Q: The target is the ABM domain-containing protein from Sphingomonadaceae.
Target sequence: MAIGAFVTLTPKVGAAAELLERTVDVIADVRTEPGNLMSVTLRDPDQPEKIFLFEIYRDQAAIAAHKVAAHSVEKGPAVHALFGEPLHTAWFETVDWPEDPRS
Starting nanobody, the first baseline: QVQLQESGGGLVQAGGSLRLSCAASGNIDDIAIMGWYRQAPGKEREFVAAISIDGTTYYADSVKGRFTISRDNAKNTVYLQMNSLKPEDTAVYYCASIWGDYWGQGTQVTVSS

Structure prediction before any mutation:
């Protein structure tokens, strides 16, 4: 059973473009974590100022490793500096998760 | 879950110093990166400083050289040493954790001219 995370990032006024750039950069590092199965940066056309992440981790140990990973520790403060409010994470358990992506 | 409690705010004269504390409890992974934000009346909340569990720090340009963030990992407490305070530093200061969308209740800092 894998663990899903839906993350909402709310930038401070005027910081949306910089937050997106820094988020894409750190998410590339996150995808190198052995326990990260998927990380996708998303935008909602109805909330263009916000940034969303959709992530799947192998298990709780993978999430713990992610939180203390070198790239998280090194890049996290600069990303945090661009938030207008704390990030929000909704946690999920996978019920059905394809092992082999289609097309 | 993380609980954050700020302390150390107050009234201080310009040029003075003040030290804020943020005691954290809960999941240790959720407090690997801790920071301070502030909000002045009529303004948006703004970043002040952040510190990672390994000691990596980041500061807003407006406070570099005047403020020092530190942490005591044995006590799960983060400190903000604020020196050379200016009236524009007047704000409610909030402690926050990056991974768990947790904020403290805030502590008022008022710098009189």
Every structure and outcome discussed here is a computer prediction, not a laboratory measurement. The first variant carries two mutations, Y58->K in CDR2 and D101->G in CDR3. What do the old residues do?

A: The binder's Y58 lies against P77, A78 and A81 of the target, while D101 only grazes the target's P86 and L87. With both changed, predicted affinity is lower, so the baseline stays. The model settles on no reliable placement for this variant, so there are no new contacts to explain the drop, and the two mutations can't be told apart.

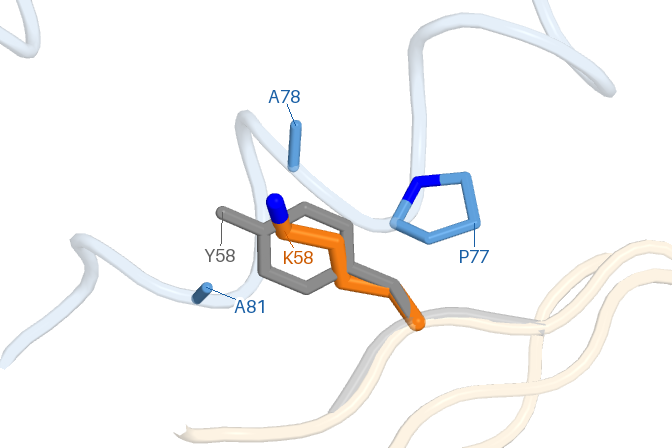
Y58->K, laid onto the earlier design's pose, with target residues P77, A78 and A81; the old side chain is gray, the new one orange and the target blue. Here and below, any dashes link polar atoms that lie close in one sampled model; some don't hold up in repeat predictions, and the text doesn't count them.

Q: The next variant combines D30->T in CDR1 with W99->I and D101->L in CDR3. What is at stake?

A: The binder's D30 forms a salt bridge with the target's K67. W99 rests on K67 and S72, and its side chain hydrogen-bonds to the backbone of K67. D101 has only its slight contact with P86 and L87. Computed binding goes down by a large margin, and the baseline is kept. No trustworthy pose emerges, but T30 has no charge to pair with K67, which probably contributes.

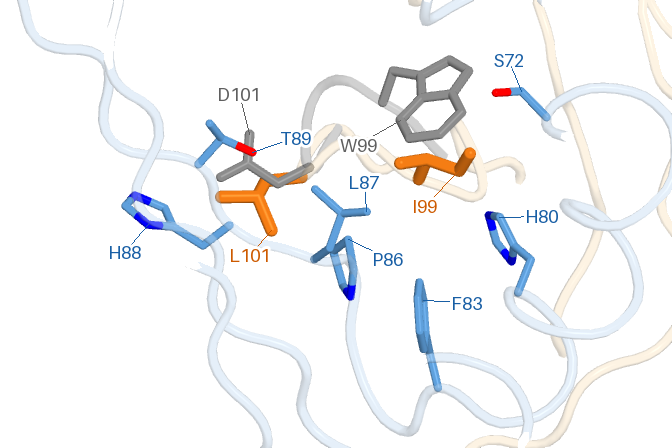
W99->I and D101->L, laid onto the earlier design's pose, with target residues S72, H80, F83, P86, L87, H88 and T89.

Q: What about three CDR1 mutations together: D30->E, A32->P and I33->L?

A: D30 holds the salt bridge to the target's K67, A32 brushes K67 and V68, and I33 sits against P77. Predicted affinity is much lower, and the baseline is unchanged. The new contacts can't be read with confidence. E30 keeps the negative charge, so charge loss isn't the explanation. Proline restricts the backbone, so P32 may disturb the loop, though that is an inference and L33 changes as well.

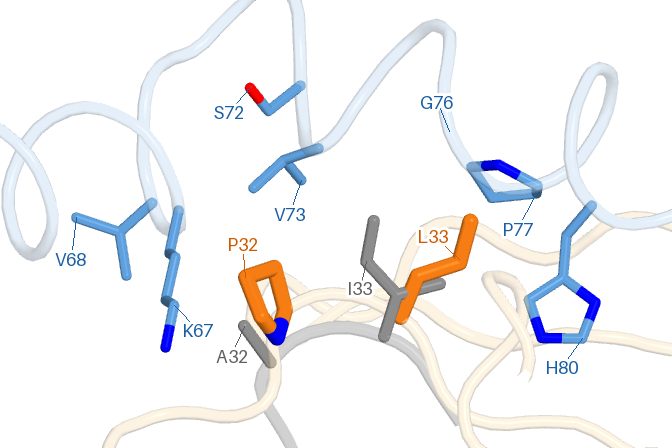
A32->P and I33->L, laid onto the earlier design's pose, with target residues K67, V68, S72, V73, G76, P77 and H80.

Q: Now D29->E in CDR1, with I98->F and W99->N in CDR3. What do those three touch beforehand?

A: The binder's D29 lies near the target's A64 and K67, I98 contacts G76 and H80, and W99 has its contacts with K67 and S72 plus the hydrogen bond. This time computed binding goes up by a large margin, and the variant becomes the new baseline. E29 keeps the contacts with A64 and K67, F98 rests on H80, and N99 merely skims K67 and H80. Elsewhere, the binder's T56 gains contact with E74, while Y37 loses its hydrogen bond to the backbone of H80. A fair inference is that the larger aromatic F98 suits H80, but the three mutations aren't separated.

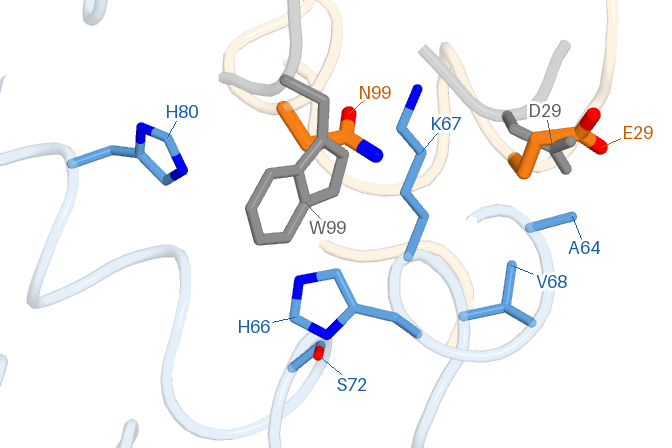
D29->E and W99->N, with target residues A64, H66, K67, V68, S72 and H80.

Q: So E29, F98 and N99 are carried forward. The following variant makes I33->L, Y58->K and F98->I on that baseline.

A: In the new baseline, the binder's I33 touches G76 and P77 of the target, Y58 still covers P77, A78 and A81, and F98 sits on H80. Predicted affinity falls steeply, and the baseline holds. The pose is too uncertain to assign new contacts. F98->I removes an aromatic ring beside H80, a possible factor, but all three mutations share the result.

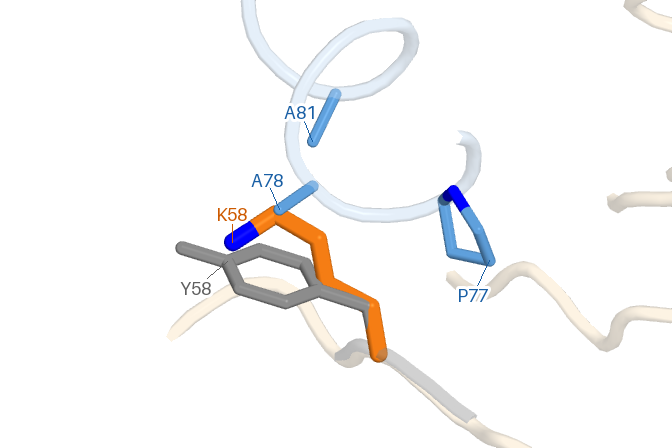
Y58->K, laid onto the earlier design's pose, with target residues P77, A78 and A81.

Q: Next come two CDR1 mutations, D30->Q and I33->S.

A: One affects the salt bridge between the binder's D30 and the target's K67; the other affects I33's greasy contact with G76 and P77. Computed binding is far lower, leaving the baseline in place. Again the model gives no dependable arrangement. Q30 is neutral and S33 is small and polar, so the likely cost is lost charge pairing, lost hydrophobic contact, or both.

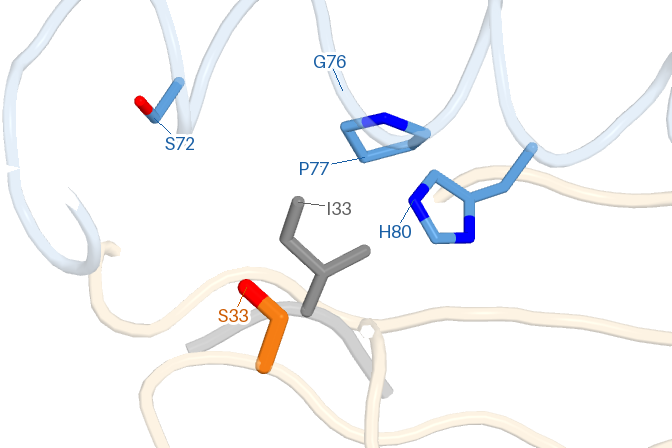
I33->S, with target residues S72, G76, P77 and H80.

Q: What happens with E29->D, D30->Q and D54->V?

A: The binder's E29 contacts A64 and K67, D30 is paired with K67, and D54 in CDR2 lies against V73. The result is a large drop in predicted affinity, and the baseline survives. There is no reliable pose to inspect. The variant removes two negative charges, at 30 and 54, and the one at 30 faces a lysine; that loss probably matters, though its share can't be measured here.

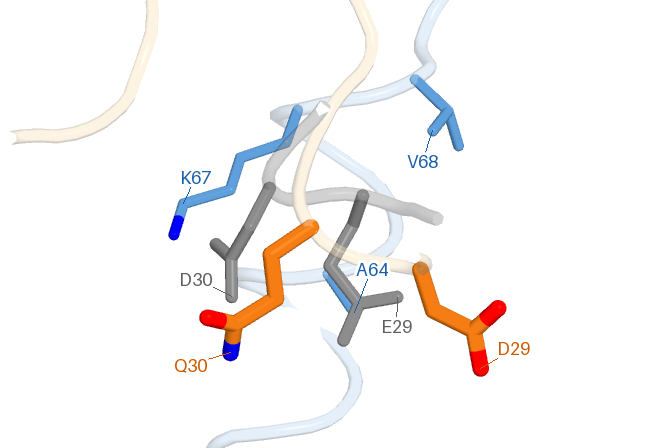
E29->D and D30->Q, laid onto the earlier design's pose, with target residues A64, K67 and V68.

Q: And two CDR2 mutations, T56->S and Y58->R?

A: The binder's T56 touches the target's E74, and Y58 covers P77, A78 and A81. Computed binding goes down sharply, so neither mutation is kept. The contacts of S56 and R58 remain unresolved. T56->S is a small change, the loss of a methyl group, whereas Y58->R swaps an aromatic ring for a charged chain. The larger change is the likelier cause, but the variant doesn't prove it.

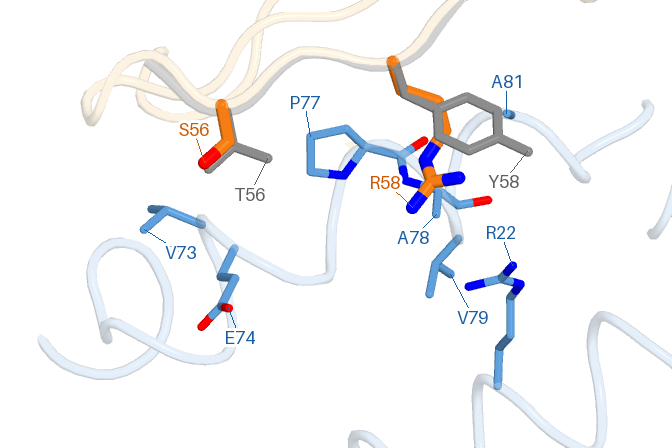
T56->S and Y58->R, laid onto the earlier design's pose, with target residues R22, V73, E74, P77, A78, V79 and A81.

Q: Position 58 changes again in the next one: I33->S, S52->M and Y58->W.

A: I33 sits on G76 and P77. The binder's S52 rests on V73 and hydrogen-bonds through its side chain to that residue's backbone. Y58 has its usual contacts with P77, A78 and A81. Predicted affinity is much lower, and the baseline remains. The binder now docks differently: S33 and M52 have no lasting contact with the target, and W58 lies against P86 instead. M52 can't replace serine's hydroxyl hydrogen bond, which may be part of the cost.

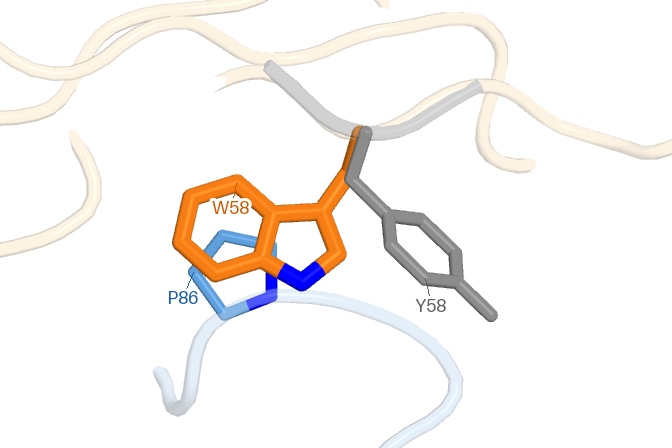
Y58->W, with the old binder laid onto the new pose, and target residue P86.

Q: What about E29->G with I33->Y?

A: The binder's E29 reaches the target's A64 and K67, and I33 contacts G76 and P77. Computed binding drops heavily; the baseline is not replaced. No confident arrangement is available for G29 or Y33. Glycine brings neither charge nor side chain to the area around K67, and the bulkier Y33 may not fit where isoleucine does. Either could contribute.

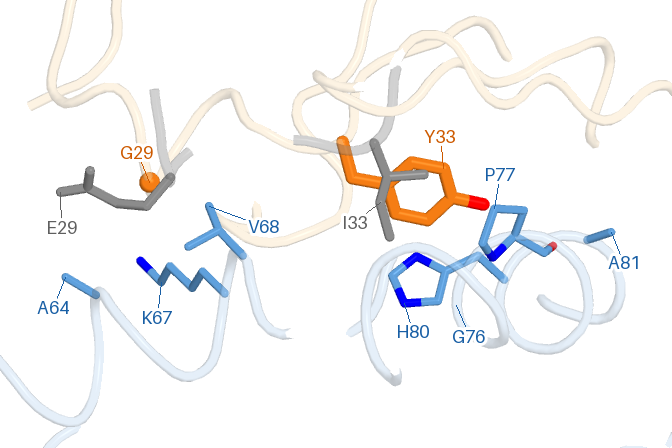
E29->G and I33->Y, with target residues A64, K67, V68, G76, P77, H80 and A81.

Q: Then Y58->K and N99->W, the second of which restores the starting residue.

A: The binder's Y58 covers the target's P77, A78 and A81, while N99 has only faint contact with K67 and H80. Predicted affinity is higher, a plain gain, and this variant becomes the baseline. K58 keeps all three of the tyrosine's contacts, and W99 rests on H66 and K67 with a side-chain hydrogen bond to the backbone of K67. I33 also reaches V73, and Y37 hydrogen-bonds to H80, both its side chain and its backbone. The larger W99 surface is a reasonable explanation, but the pair is untested separately.

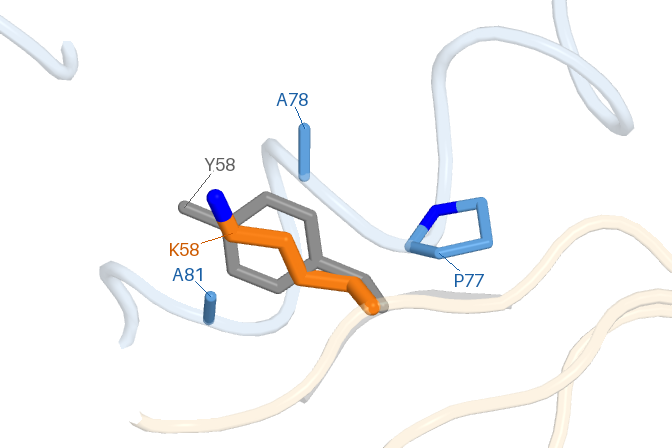
Y58->K, with target residues P77, A78 and A81.

Q: With K58 and W99 in the baseline, the next mutations are A32->V and F98->L.

A: A32 lightly touches the target's K67, V68 and V73. F98 now has a broad contact with G76, V79, H80 and F83. The outcome is a large fall in computed binding, and the baseline stands. The new contacts are uncertain. L98 is hydrophobic but lacks the aromatic ring, a plausible weakness beside H80 and F83, while V32 adds bulk in a close spot.

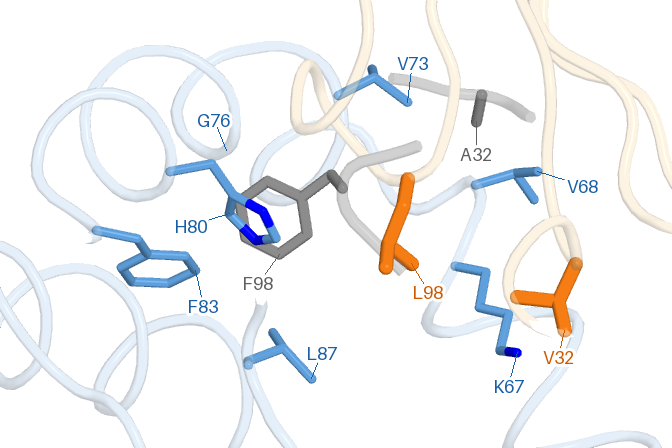
A32->V and F98->L, with target residues K67, V68, V73, G76, H80, F83 and L87.

Q: F98->L appears again, now with A50->P in CDR2 and Y102->V in CDR3.

A: The binder's A50 sits on P77, F98 has its four contacts, and Y102 just meets P86. Predicted affinity is far lower, and the baseline is retained. Here the contacts are visible: P50 touches V73 and P77, L98 keeps G76 and H80 but loses V79 and F83, and V102 has no steady partner. I33 also leaves P77, and both Y37 and F47 lose their packing against H80. The smaller reach of L98 fits the loss, though the other two mutations may share it.

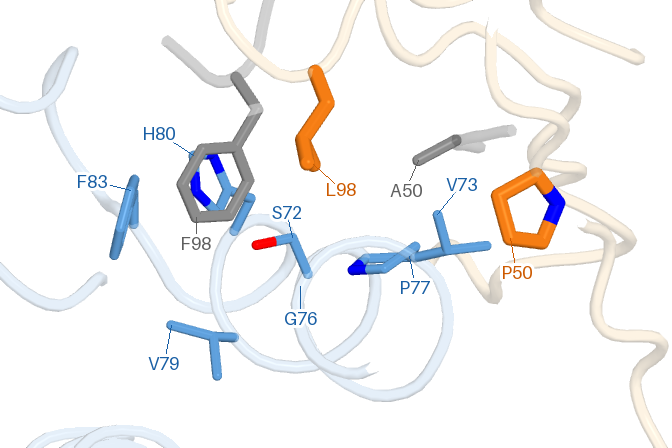
A50->P and F98->L, with target residues S72, V73, G76, P77, V79, H80 and F83.

Q: What do G35->L, A50->G and D101->E do?

A: Beforehand, the binder's G35 is just within reach of H80, A50 rests on P77, and D101 is at the edge of P86 and L87. Computed binding goes down greatly, and the baseline holds. Yet contacts are gained: L35 presses on H80, and E101 lies against L87, H88 and T89, with hydrogen bonds to T89's side chain and backbone. Against that, G50 no longer holds P77 and F47 leaves H80. Extra contacts at the edge evidently don't make up for the rest; bulky L35 may be disruptive, but that is an inference.

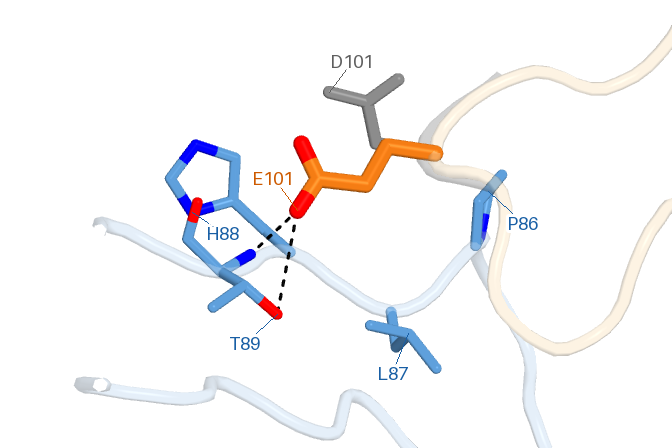
D101->E, with target residues P86, L87, H88 and T89.

Q: And E29->D, I33->L and F98->I together?

A: These replace the binder's contacts with A64 and K67 (from E29), with V73, G76 and P77 (from I33), and with G76, V79, H80 and F83 (from F98). Predicted affinity is much lower, so the baseline is unchanged. No pose is reliable enough to show what the new residues do. All three swaps are chemically mild, and only F98->I removes an aromatic ring, so it is a reasonable suspect but no more.

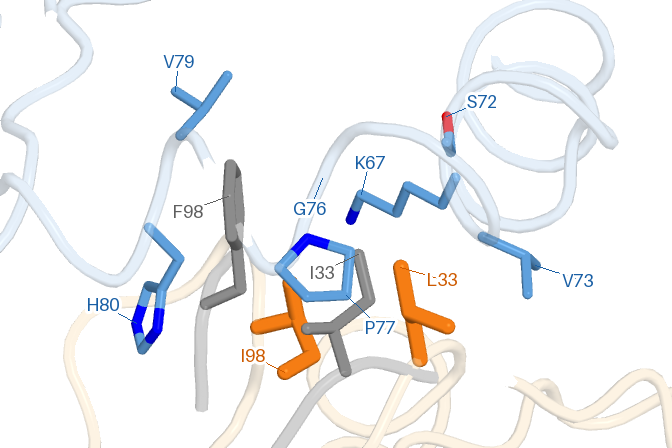
I33->L and F98->I, with target residues K67, S72, V73, G76, P77, V79 and H80.

Q: Next, A50->V, F98->A and D101->H.

A: The binder's A50 touches P77, F98 spans G76, V79, H80 and F83, and D101 has marginal contact with P86 and L87. Computed binding is lower, and the baseline stays. The binder adopts a different pose. V50 contacts V68 and V73, A98 offers only a backbone hydrogen bond to H80, and H101 rests on F83 and P86 while its side chain hydrogen-bonds to the backbone of H80. Alanine is far too small to replace the phenylalanine's surface, a likely part of the loss.

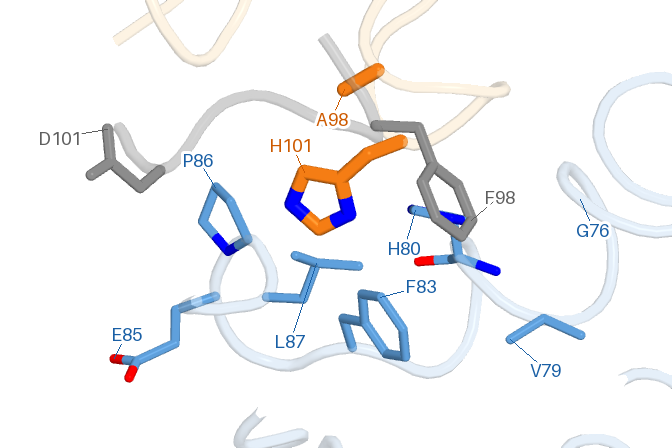
F98->A and D101->H, with target residues G76, V79, H80, F83, E85, P86 and L87.

Q: What of S52->G, D54->Y and W99->G?

A: S52 holds V73 by contact and a hydrogen bond to its backbone. D54 also rests on V73, although it is near E74, which has the same charge. W99 covers H66 and K67 and hydrogen-bonds to the backbone of K67. Predicted affinity falls by a large margin, and the baseline is kept. Y54 does well locally, touching V73 and hydrogen-bonding to the backbone of V68, and the binder's I53 gains V68. But G52 and G99 retain only traces of contact, Y37 loses its side-chain contacts with H80, and F98 loses V79. Two glycines, with no side chains to offer, probably outweigh the gains.

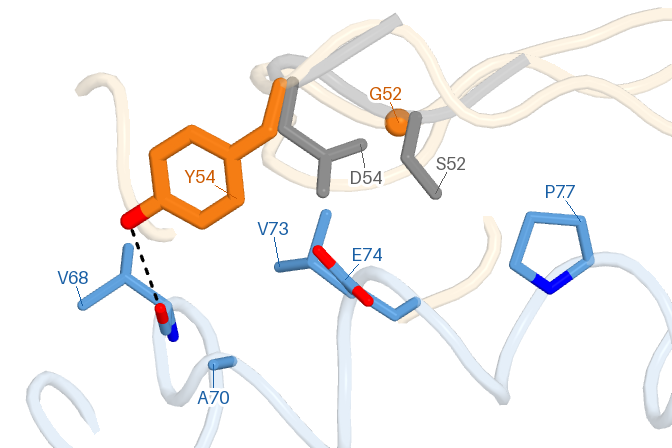
S52->G and D54->Y, with target residues V68, A70, V73, E74 and P77.

Q: Then D30->E, S52->A and S97->G.

A: The binder's D30 pairs with K67, S52 contacts and hydrogen-bonds V73, and S97 has a glancing contact with H80. Computed binding goes down, and the baseline remains. The pose changes: E30 and G97 have no steady contact, and A52 is only just near V68. A52 lacks the hydroxyl needed for the old hydrogen bond, a probable contributor alongside the lost salt bridge.

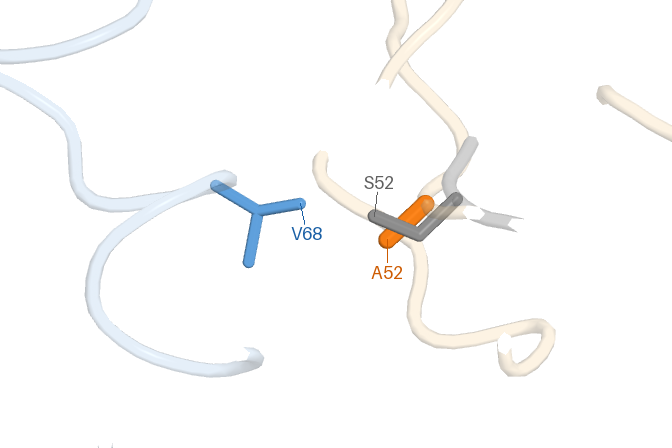
S52->A, with the old binder laid onto the new pose, and target residue V68.

Q: And S52->H, T56->I and F98->Y?

A: S52 is bound to V73 as before, T56 touches E74, and F98 spans G76, V79, H80 and F83. Predicted affinity is far lower, and the baseline is not displaced. The pose shifts. H52 contacts V68 and V73 and hydrogen-bonds to the backbone of V68, I56 has only faint contact with V73, and Y98 meets S72, G76 and H80 but not V79 or F83. I33 leaves G76, F47 leaves H80, and A50 leaves P77. Tyrosine's added hydroxyl may suit the greasy spot around V79 and F83 less well, though H52 could equally drive the shift.

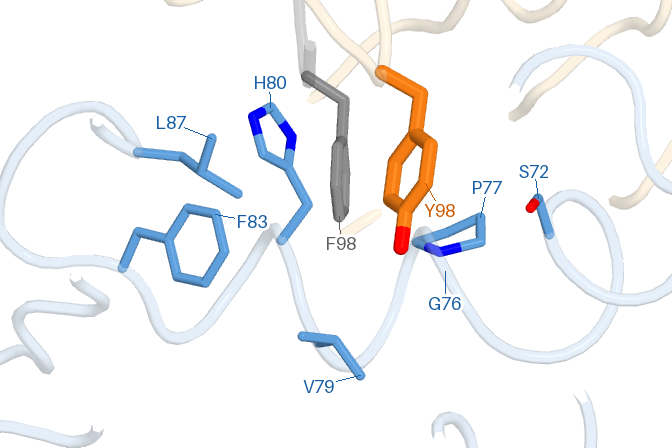
F98->Y, with target residues S72, G76, P77, V79, H80, F83 and L87.

Q: Which design stands at the end?

A: The one with Y58->K and W99 restored. It differs from the start by D29->E, Y58->K and I98->F, and its predicted affinity is far higher than the starting design's.
Best design: QVQLQESGGGLVQAGGSLRLSCAASGNIEDIAIMGWYRQAPGKEREFVAAISIDGTTKYADSVKGRFTISRDNAKNTVYLQMNSLKPEDTAVYYCASFWGDYWGQGTQVTVSS

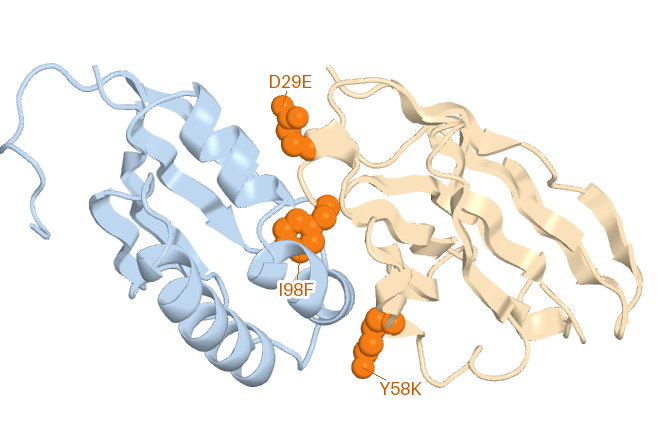
The whole final complex, with the target pale blue, the binder pale orange, and the side chains that differ from the start shown as orange spheres.

Q: What, then, does this target want from a binder?

A: The predictions favor acidic residues facing the target's K67. E29 lies beside it and D30 forms the salt bridge; T, Q and even E at 30 all appear in weaker-scoring variants, so charge alone may not be enough there.

They also favor a snug hydrophobic surface against V73, G76, P77, H80 and F83. I33 and F98 carry much of it. L, S and Y at 33, and I, L, A and Y at 98, all accompany losses from the baselines that held I33 and F98. A50 fits as a small residue beside P77, where G, V and P fare worse in combination.

In CDR2, S52 supplies a small hydroxyl side chain for V73's backbone, and D54 and T56 are best left alone on present evidence. Position 58 needs a side chain that can lie along P77, A78 and A81: Y and K both do so, although K also appears in two losing combinations. W99 adds surface and a hydrogen bond at K67, yet N99 was tolerated in one improved design, so it looks helpful rather than essential.

What to avoid is neutralizing D30, shrinking F98, or chasing contacts at the edge through D101, where G, L, E and H all come with lower predicted affinity. Nearly every lesson rests on mutations made together, so each is a preference to test singly, not a settled rule.